# Mutations in a minibinder against a Thiothrix Appr-1-p processing protein

The target is an Appr-1-p processing domain-containing protein from Thiothrix, possibly represented here by a single domain.

Target sequence: MIEYRKEGSIFESGAQALVNPVNTVGVMGKGLALEFKNRFFDNFLAYKSACDNSKLKAGDVFVFGNNPLILNAATKGHWRNPSDLRDVEMCLFNIRYEIYDRNISRIAIPALGCGLGGLIWSDVKSMIERILGEVPIPILVFEPI

Starting 63-residue binder: MKANELFRKYFPFERRRAMREFLERHPRLSIQEGVRLFRREMERKAREFFRSGEGRRRLRRAL

The predicted pose of the binder on its target:
Amino acid sequence: MIEYRKEGSIFESGAQALVNPVNTVGVMGKGLALEFKNRFFDNFLAYKSACDNSKLKAGDVFVFGNNPLILNAATKGHWRNPSDLRDVEMCLFNIRYEIYDRNISRIAIPALGCGLGGLIWSDVKSMIERILGEVPIPILVFEPI
Amino acid sequence: MKANELFRKYFPFERRRAMREFLERHPRLSIQEGVRLFRREMERKAREFFRSGEGRRRLRRAL
């Protein structure tokens, strides 16, 4: 069941897994991704290594850590490029696979592609509901400010 | 650690590609059931892979 949040921090959600929107060039330089880098530097190092070895493509999800699990979702390629709704869609399919594959019990998801990525929230919200709406766990979705 | 989990740890992108391809071959399965069956098949395939010379070499490079 999807629960929308208009305020509060994803980092204080209590969720087992947190989704971190990233690019594929290995930079967490602004916004939410920078907060993830500052809080979970080992996650950043692993993510950067995956990017440096060309393992992470737009639409991919890279999972790191434990308590919380961090799902680094590549919503765009180069950080200069806008997000593509198709890449967000693929990220959401991959997030769904990880929920089932890892038996994730509760996950927190930001408004993927809506801040610096430039996507319209209503489009992303509809896509989240279509892909994750029947997943049988609490899904906390943090709306854009 | 089961071979599927070891493979997920060191070859996560290859494993995700394999899962996507598996689900595409079984479109009538629900996602939940498809992932469950994939994990079972992946355990078998990972055991074969890690027994092979190629699998052992690739694991050494990943460590």

The target site comprises helical residues Ala50, Arg96, Tyr97, Glu98, Tyr100, Asp101 and Arg102, strand residues Asp60, Val61 and Phe62, and loop residues Lys55 and Leu56. All structures and outcomes below are computed, and none is an experimental measurement. Mutations are always in the binder, and each mutant is built on and compared with the best design so far, the incumbent.

## 1. Phe13Tyr/Gln32Ile

Phe13Tyr/Gln32Ile is far inferior by the score and has no reliable binding mode. In the incumbent, Phe13 on helix 2 lies against target Ala50, Lys55, Leu56 and Phe62, and Gln32 on helix 3 rests on target Tyr100. A hydroxyl may be poorly accommodated in the largely nonpolar patch, or β-branched isoleucine may disturb helix 3.

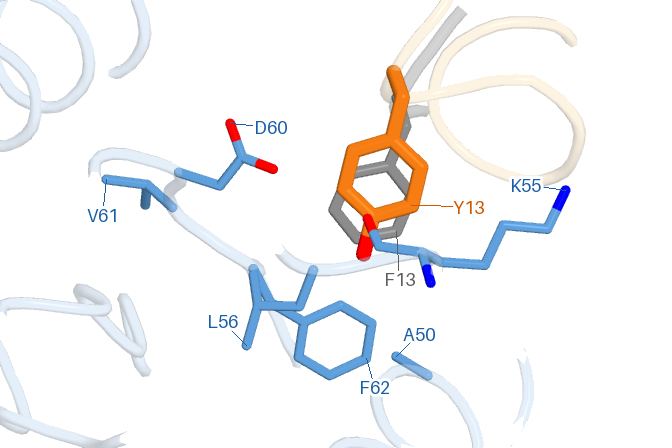
Phe13Tyr near target Ala50, Lys55, Leu56 and Phe62, with the old side chain gray, the new one orange and target residues blue. Only one of the repeated predictions is pictured each time, with dashes for its possible hydrogen bonds; the discussion ignores those that don't recur across predictions.

## 2. Ile31Leu/Gln32Asn

Ile31Leu/Gln32Asn ranks about level with the incumbent, which stays. Leu31 retains isoleucine's contacts with target Tyr97 and Tyr100 and adds Arg96, while Asn32 still meets Tyr100. Binder Arg39 gains a hydrogen bond to the Tyr100 backbone. These conservative helix 3 changes appear tolerated, but the extra contacts bring no evident advantage.

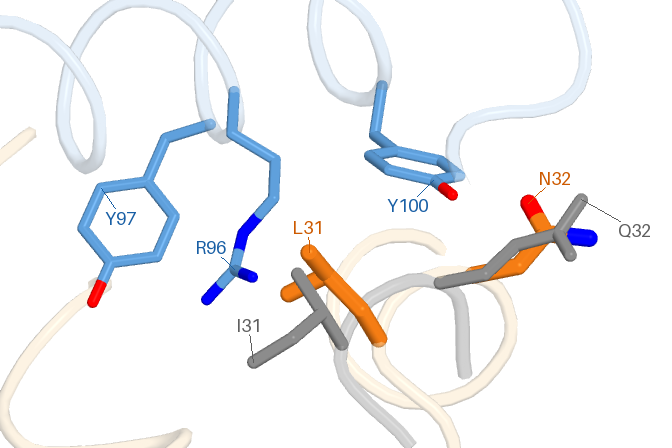
Ile31Leu/Gln32Asn beside target Arg96, Tyr97 and Tyr100.

## 3. Leu23Trp/Ile31Phe

With Leu23Trp/Ile31Phe, predicted affinity falls sharply, and the binder cannot be placed with confidence. Leu23 on helix 2 and Ile31 both contact target Tyr97 in the incumbent. Larger rings at these positions may crowd that tyrosine, although either mutation could be responsible.

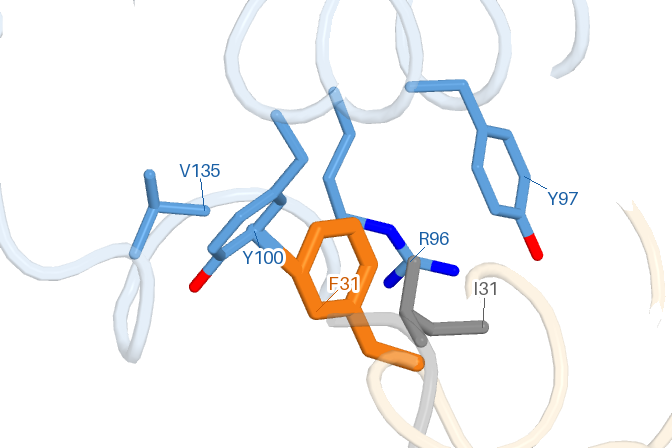
Ile31Phe near target Arg96, Tyr97 and Tyr100.

## 4. Glu14Gly/Arg16Leu

Glu14Gly/Arg16Leu ranks far worse, with no dependable model of the complex. On helix 2, Glu14 only grazes target Lys55, whereas Arg16 lies against target Val61, hydrogen-bonds to its backbone and pairs with Glu98. Leucine can supply neither polar interaction, and glycine may also loosen the helix.

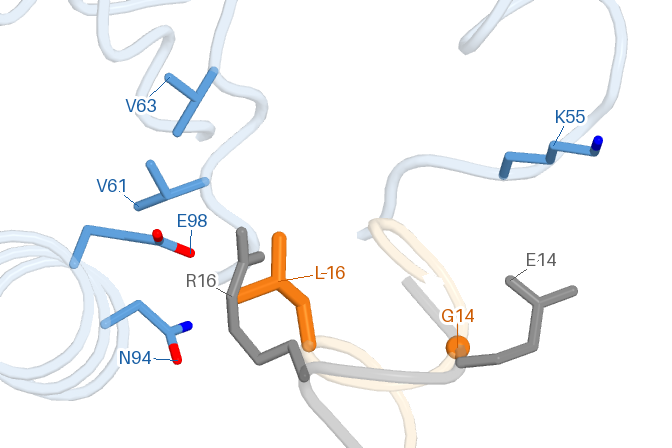
Glu14Gly/Arg16Leu near target Lys55, Val61 and Glu98.

## 5. Arg16Glu/Arg39Tyr

Arg16Glu/Arg39Tyr is predicted to weaken binding greatly and leaves the binder's position uncertain. The incumbent's Arg16 forms a salt bridge with target Glu98, and Arg39 on helix 3 forms one with Asp101. Reversing one charge and removing the other probably spoils the match to this acidic surface.

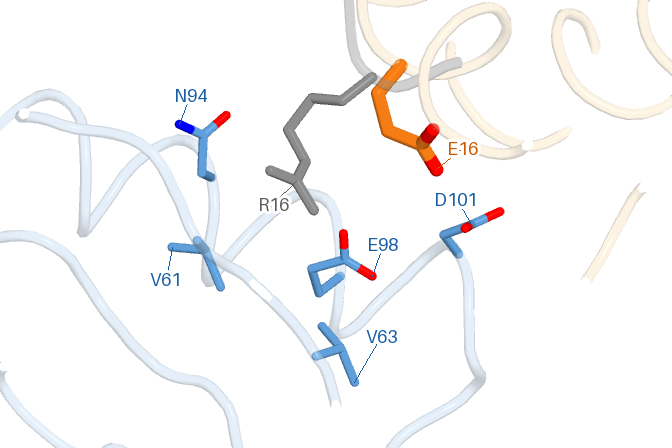
Arg16Glu laid onto the earlier design's pose, near target Val61, Glu98 and Asp101.

## 6. Met19Arg/Ile31Pro

The modelled interface improves with Met19Arg/Ile31Pro, which becomes the incumbent. On helix 2, methionine's contact with target Tyr97 gives way to salt bridges from Arg19 to Glu98 and Asp101. Pro31 keeps target Tyr100 and exchanges Tyr97 for Arg96.

Elsewhere, binder Val35 picks up Tyr97, binder Arg16 reaches target Asp60 and the Lys55 backbone, and binder Phe13 loses target Leu56. The new charge pairing is a plausible source of the gain, but proline's compact ring may also contribute.

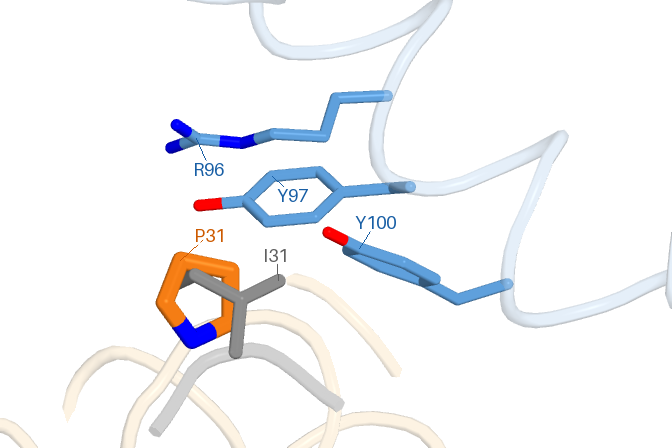
Ile31Pro beside target Arg96, Tyr97 and Tyr100.

## 7. Arg8Trp/Val35His

Arg8Trp/Val35His is much inferior by the score, and no convincing arrangement emerges. Arg8 on helix 1 engages target Asp101 through a salt bridge and a backbone hydrogen bond, and touches Arg102 despite their like charges. Val35 on helix 3 nestles against target Tyr97, Tyr100 and Asp101. Tryptophan forfeits the charge pair, and histidine may be too large or polar for valine's place.

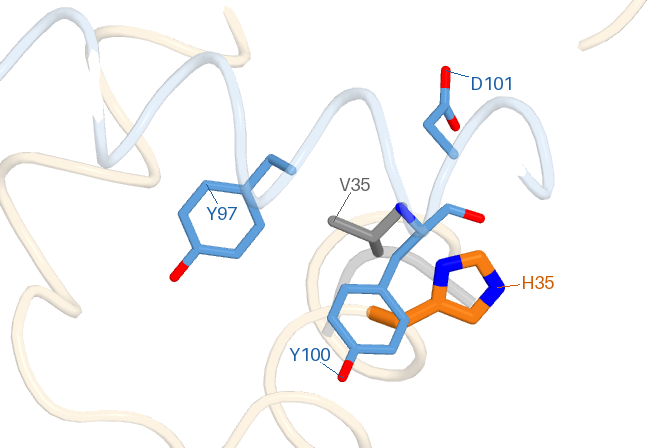
Val35His near target Tyr97, Tyr100 and Asp101.

## 8. Gln32Arg/Arg39Asn

Predicted affinity falls steeply for Gln32Arg/Arg39Asn. Arg32 rests on target Tyr100 as glutamine does. The incumbent's Arg39 lies against target Asp101, forms a salt bridge with it and hydrogen-bonds to its backbone, whereas Asn39 offers only a hydrogen bond to that residue. The contacts suggest that a short, neutral amide is a poor substitute for arginine here.

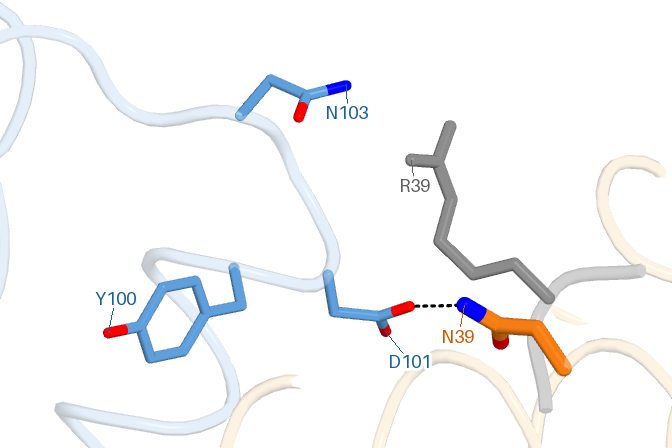
Arg39Asn near target Tyr100, Asp101 and Asn103.

## 9. Arg15Glu/Leu23Arg

The modelled interface deteriorates severely with Arg15Glu/Leu23Arg. On helix 2, Arg15's salt bridge to target Asp101 disappears, and Glu15 finds no stable partner. Position 23 leaves target Tyr97 for Phe93 as the binder shifts.

Binder Arg8 gains target Glu98 but loses Arg102 and the Asp101 backbone. Binder Pro12 reaches target Lys55, and binder Phe13 gains target Lys57 but loses Phe62. Repulsion from Asp101 and the loss of leucine's nonpolar contact could each drive this rearrangement.

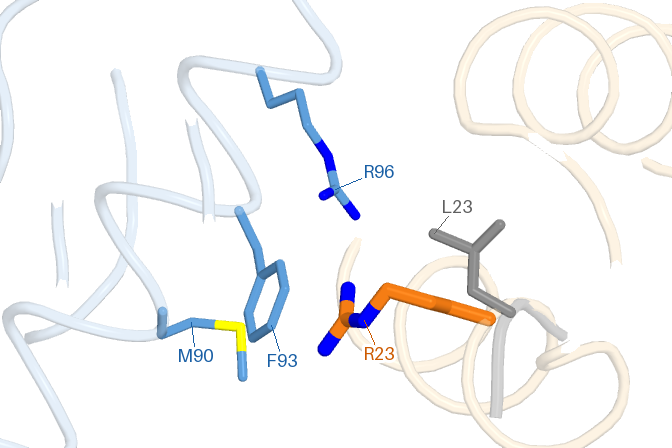
Leu23Arg near target Met90, Phe93 and Arg96, with the old binder laid onto the new pose.

## 10. Met42Phe/Leu59Phe

Met42Phe/Leu59Phe ranks better and is carried forward. Neither position 42 on helix 3 nor position 59 on helix 4 contacts the target consistently, before or after mutation. The interface contacts therefore do not explain the gain, and an effect on the binder's own packing is only a possibility.

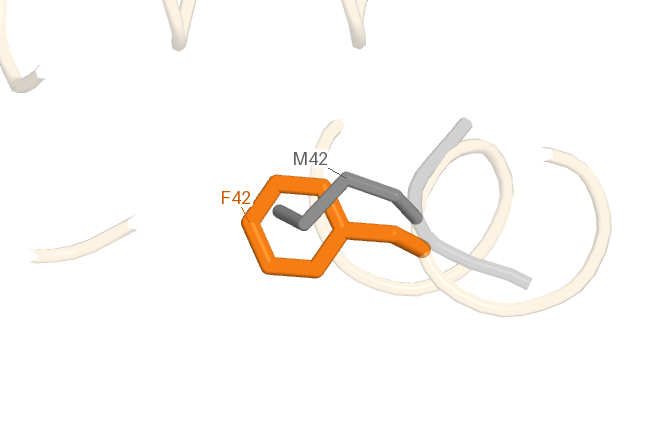
Met42Phe, with no target residue close enough to be drawn.

## 11. Arg15Tyr/Arg16Lys

Arg15Tyr/Arg16Lys is predicted to strengthen binding and takes over as incumbent. Tyr15 replaces arginine's salt bridge to target Asp101 with a hydrogen bond and close packing. Lys16 preserves the salt bridge that Arg16 now makes with target Asp60, packs less against that residue, and hydrogen-bonds to the backbone of Val61 instead of Lys55.

Binder Arg8, Arg19 and Arg39 already pair with Asp101, so a neutral hydrogen-bond donor may suit position 15 better than another cation. Its contribution cannot be separated from that of Lys16.

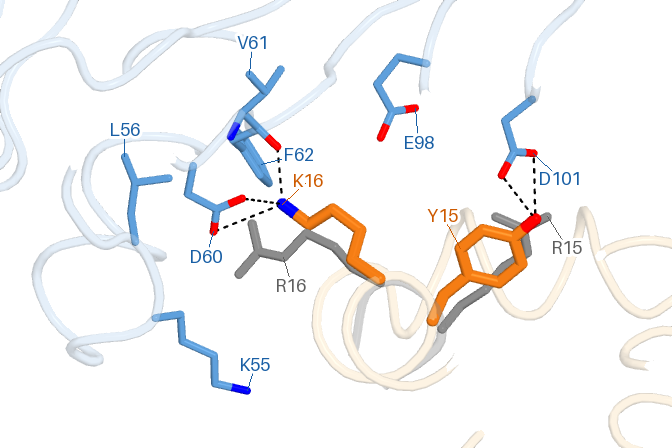
Arg15Tyr/Arg16Lys near target Lys55, Asp60, Val61 and Asp101.

## 12. Tyr15Arg/Leu23Asp

Tyr15Arg/Leu23Asp is inferior by the score. The restored Arg15 pairs with target Asp101 and hydrogen-bonds to Tyr97, but Asp23 loses leucine's contact with Tyr97. Binder Arg19 abandons its salt bridges to Glu98 and Asp101 for target Asn94 and Tyr97, and binder Phe13 loses target Ala50. The arginines may compete for Asp101, though the lost nonpolar contact could equally explain the decline.

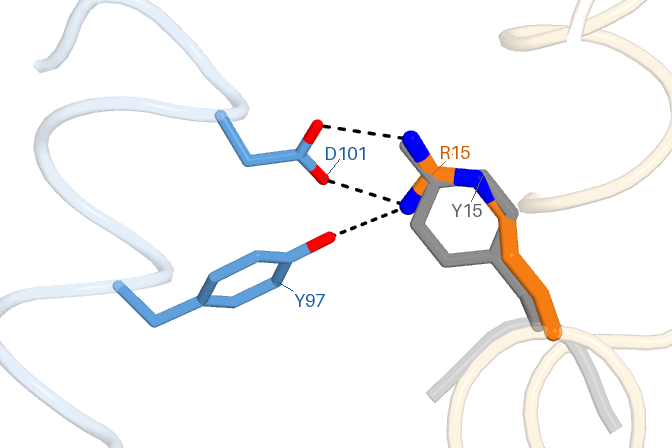
Tyr15Arg beside target Tyr97 and Asp101.

## 13. Gln32Glu/Arg39Glu

Gln32Glu/Arg39Glu ranks much worse and yields no trustworthy docking geometry. Acids replace both the glutamine on target Tyr100 and the arginine paired with Asp101. Repulsion between binder Glu39 and that aspartate is a likely cause, consistent with the earlier mutants lacking Arg39.

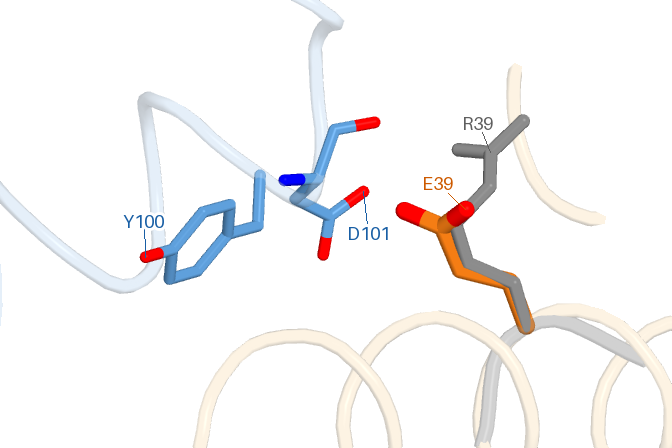
Arg39Glu laid onto the earlier design's pose, near target Tyr100 and Asp101.

## 14. Tyr15Gln/Pro31Asn

Tyr15Gln/Pro31Asn brings a large fall in predicted affinity. Gln15 fails to maintain tyrosine's contacts with target Asp101, and Asn31 only brushes target Arg96 and Tyr100, where proline sits closely.

The binder moves, bringing its Arg19 to target Tyr97 and its Arg20 to target Asp60 and the Ala58 backbone. Arg19 loses Asp101, and binder Arg8 loses Arg102 and the Asp101 backbone. The amides apparently cannot reproduce the packing of the rings they replace.

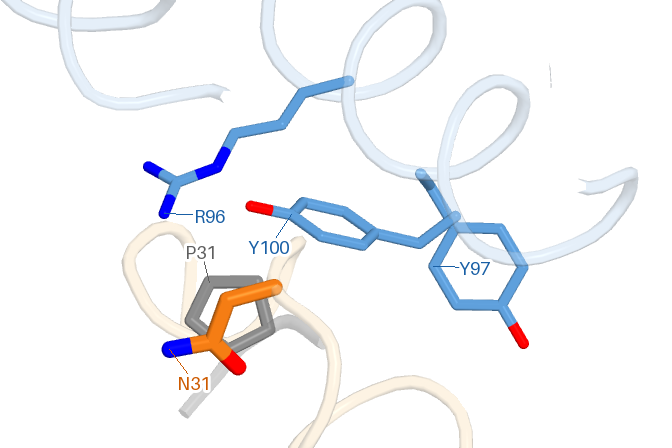
Pro31Asn near target Arg96, Tyr97 and Tyr100.

## 15. Phe13Trp/Gln32Leu

Predicted affinity is essentially unchanged by Phe13Trp/Gln32Leu, so the incumbent remains. Trp13 keeps phenylalanine's contacts with target Ala50, Lys55 and Phe62 and also reaches Leu56, while Leu32 still lies on target Tyr100. The patch seems to have room for a larger ring, making size alone an unlikely explanation for the Tyr13 mutant's result.

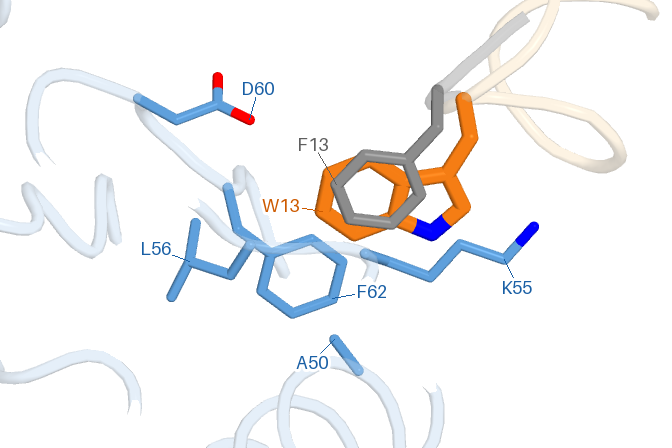
Phe13Trp near target Ala50, Lys55, Leu56 and Phe62.

## 16. Phe13Ala/Leu23Arg

Phe13Ala/Leu23Arg is predicted to weaken binding substantially, with no well-defined complex. Alanine removes the ring that covers target Ala50, Lys55 and Phe62, and arginine puts a charge where leucine meets target Tyr97. Leu23Arg also occurs in mutant 9, which ranks far worse, so the decline cannot be assigned to alanine alone.

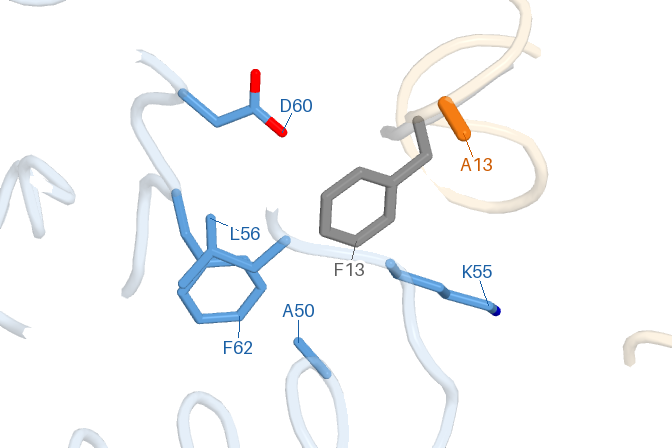
Phe13Ala near target Ala50, Lys55 and Phe62.

## 17. Arg19Met/Leu23Glu

With Arg19Met/Leu23Glu, the modelled interface deteriorates greatly. Met19 returns to target Tyr97, giving up arginine's salt bridges to Glu98 and Asp101, and Glu23 scarcely reaches the Tyr97 ring that leucine contacts. Losing a cation and adding an acid near this acidic surface probably compounds the poorer packing.

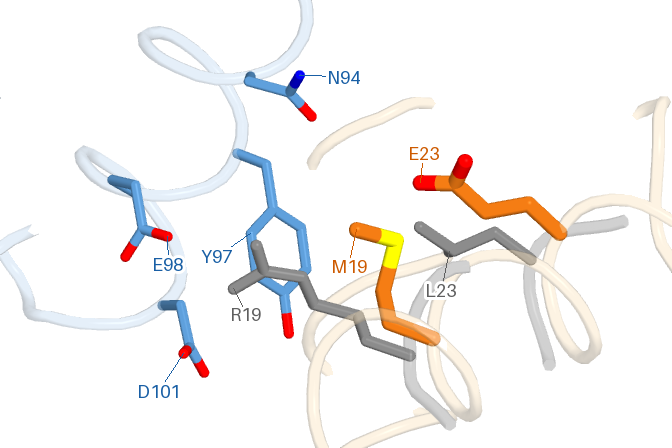
Arg19Met/Leu23Glu near target Asn94, Tyr97, Glu98 and Asp101.

## The best design

Mutant 11 is the best design overall, carrying Arg15Tyr/Arg16Lys/Met19Arg/Ile31Pro/Met42Phe/Leu59Phe. It ranks far better than the starting binder, and its interface is predicted with confidence.

Final sequence: MKANELFRKYFPFEYKRARREFLERHPRLSPQEGVRLFRREFERKAREFFRSGEGRRRFRRAL

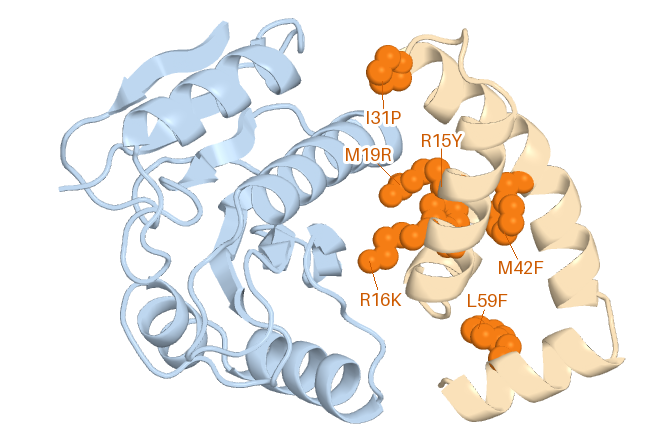
The whole final complex, with the target pale blue, the binder pale orange and side chains that differ from the start as orange spheres.

## What the predictions favor

The predictions favor a binder that meets the target's acids with positive charge: Arg8 and Arg39 at target Asp101, Arg19 at Glu98 and Asp101, and Lys16 at Asp60 and the Val61 backbone. Binder Tyr15 complements them by packing against Asp101 and hydrogen-bonding to it.

Around these charges, the favored contacts are nonpolar. Binder position 13 suits phenylalanine or tryptophan against target Ala50, Lys55 and Phe62. Binder Leu23, Pro31 and Val35 cover target Arg96, Tyr97 and Tyr100 with side chains of modest size. Position 32 accepts glutamine, asparagine or leucine in the combinations tried, and the Phe42/Phe59 pair is favored without direct target contact.

The predictions disfavor acids at binder positions 15, 16 and 39, loss of positive charge at 8, 16, 19 or 39, and charged residues at 23. Tyrosine or alanine at 13, large aromatic rings at 23, 31 or 35, and asparagine at 31 also appear only in inferior mutants. Because every mutant changes two positions, these individual preferences remain inferences.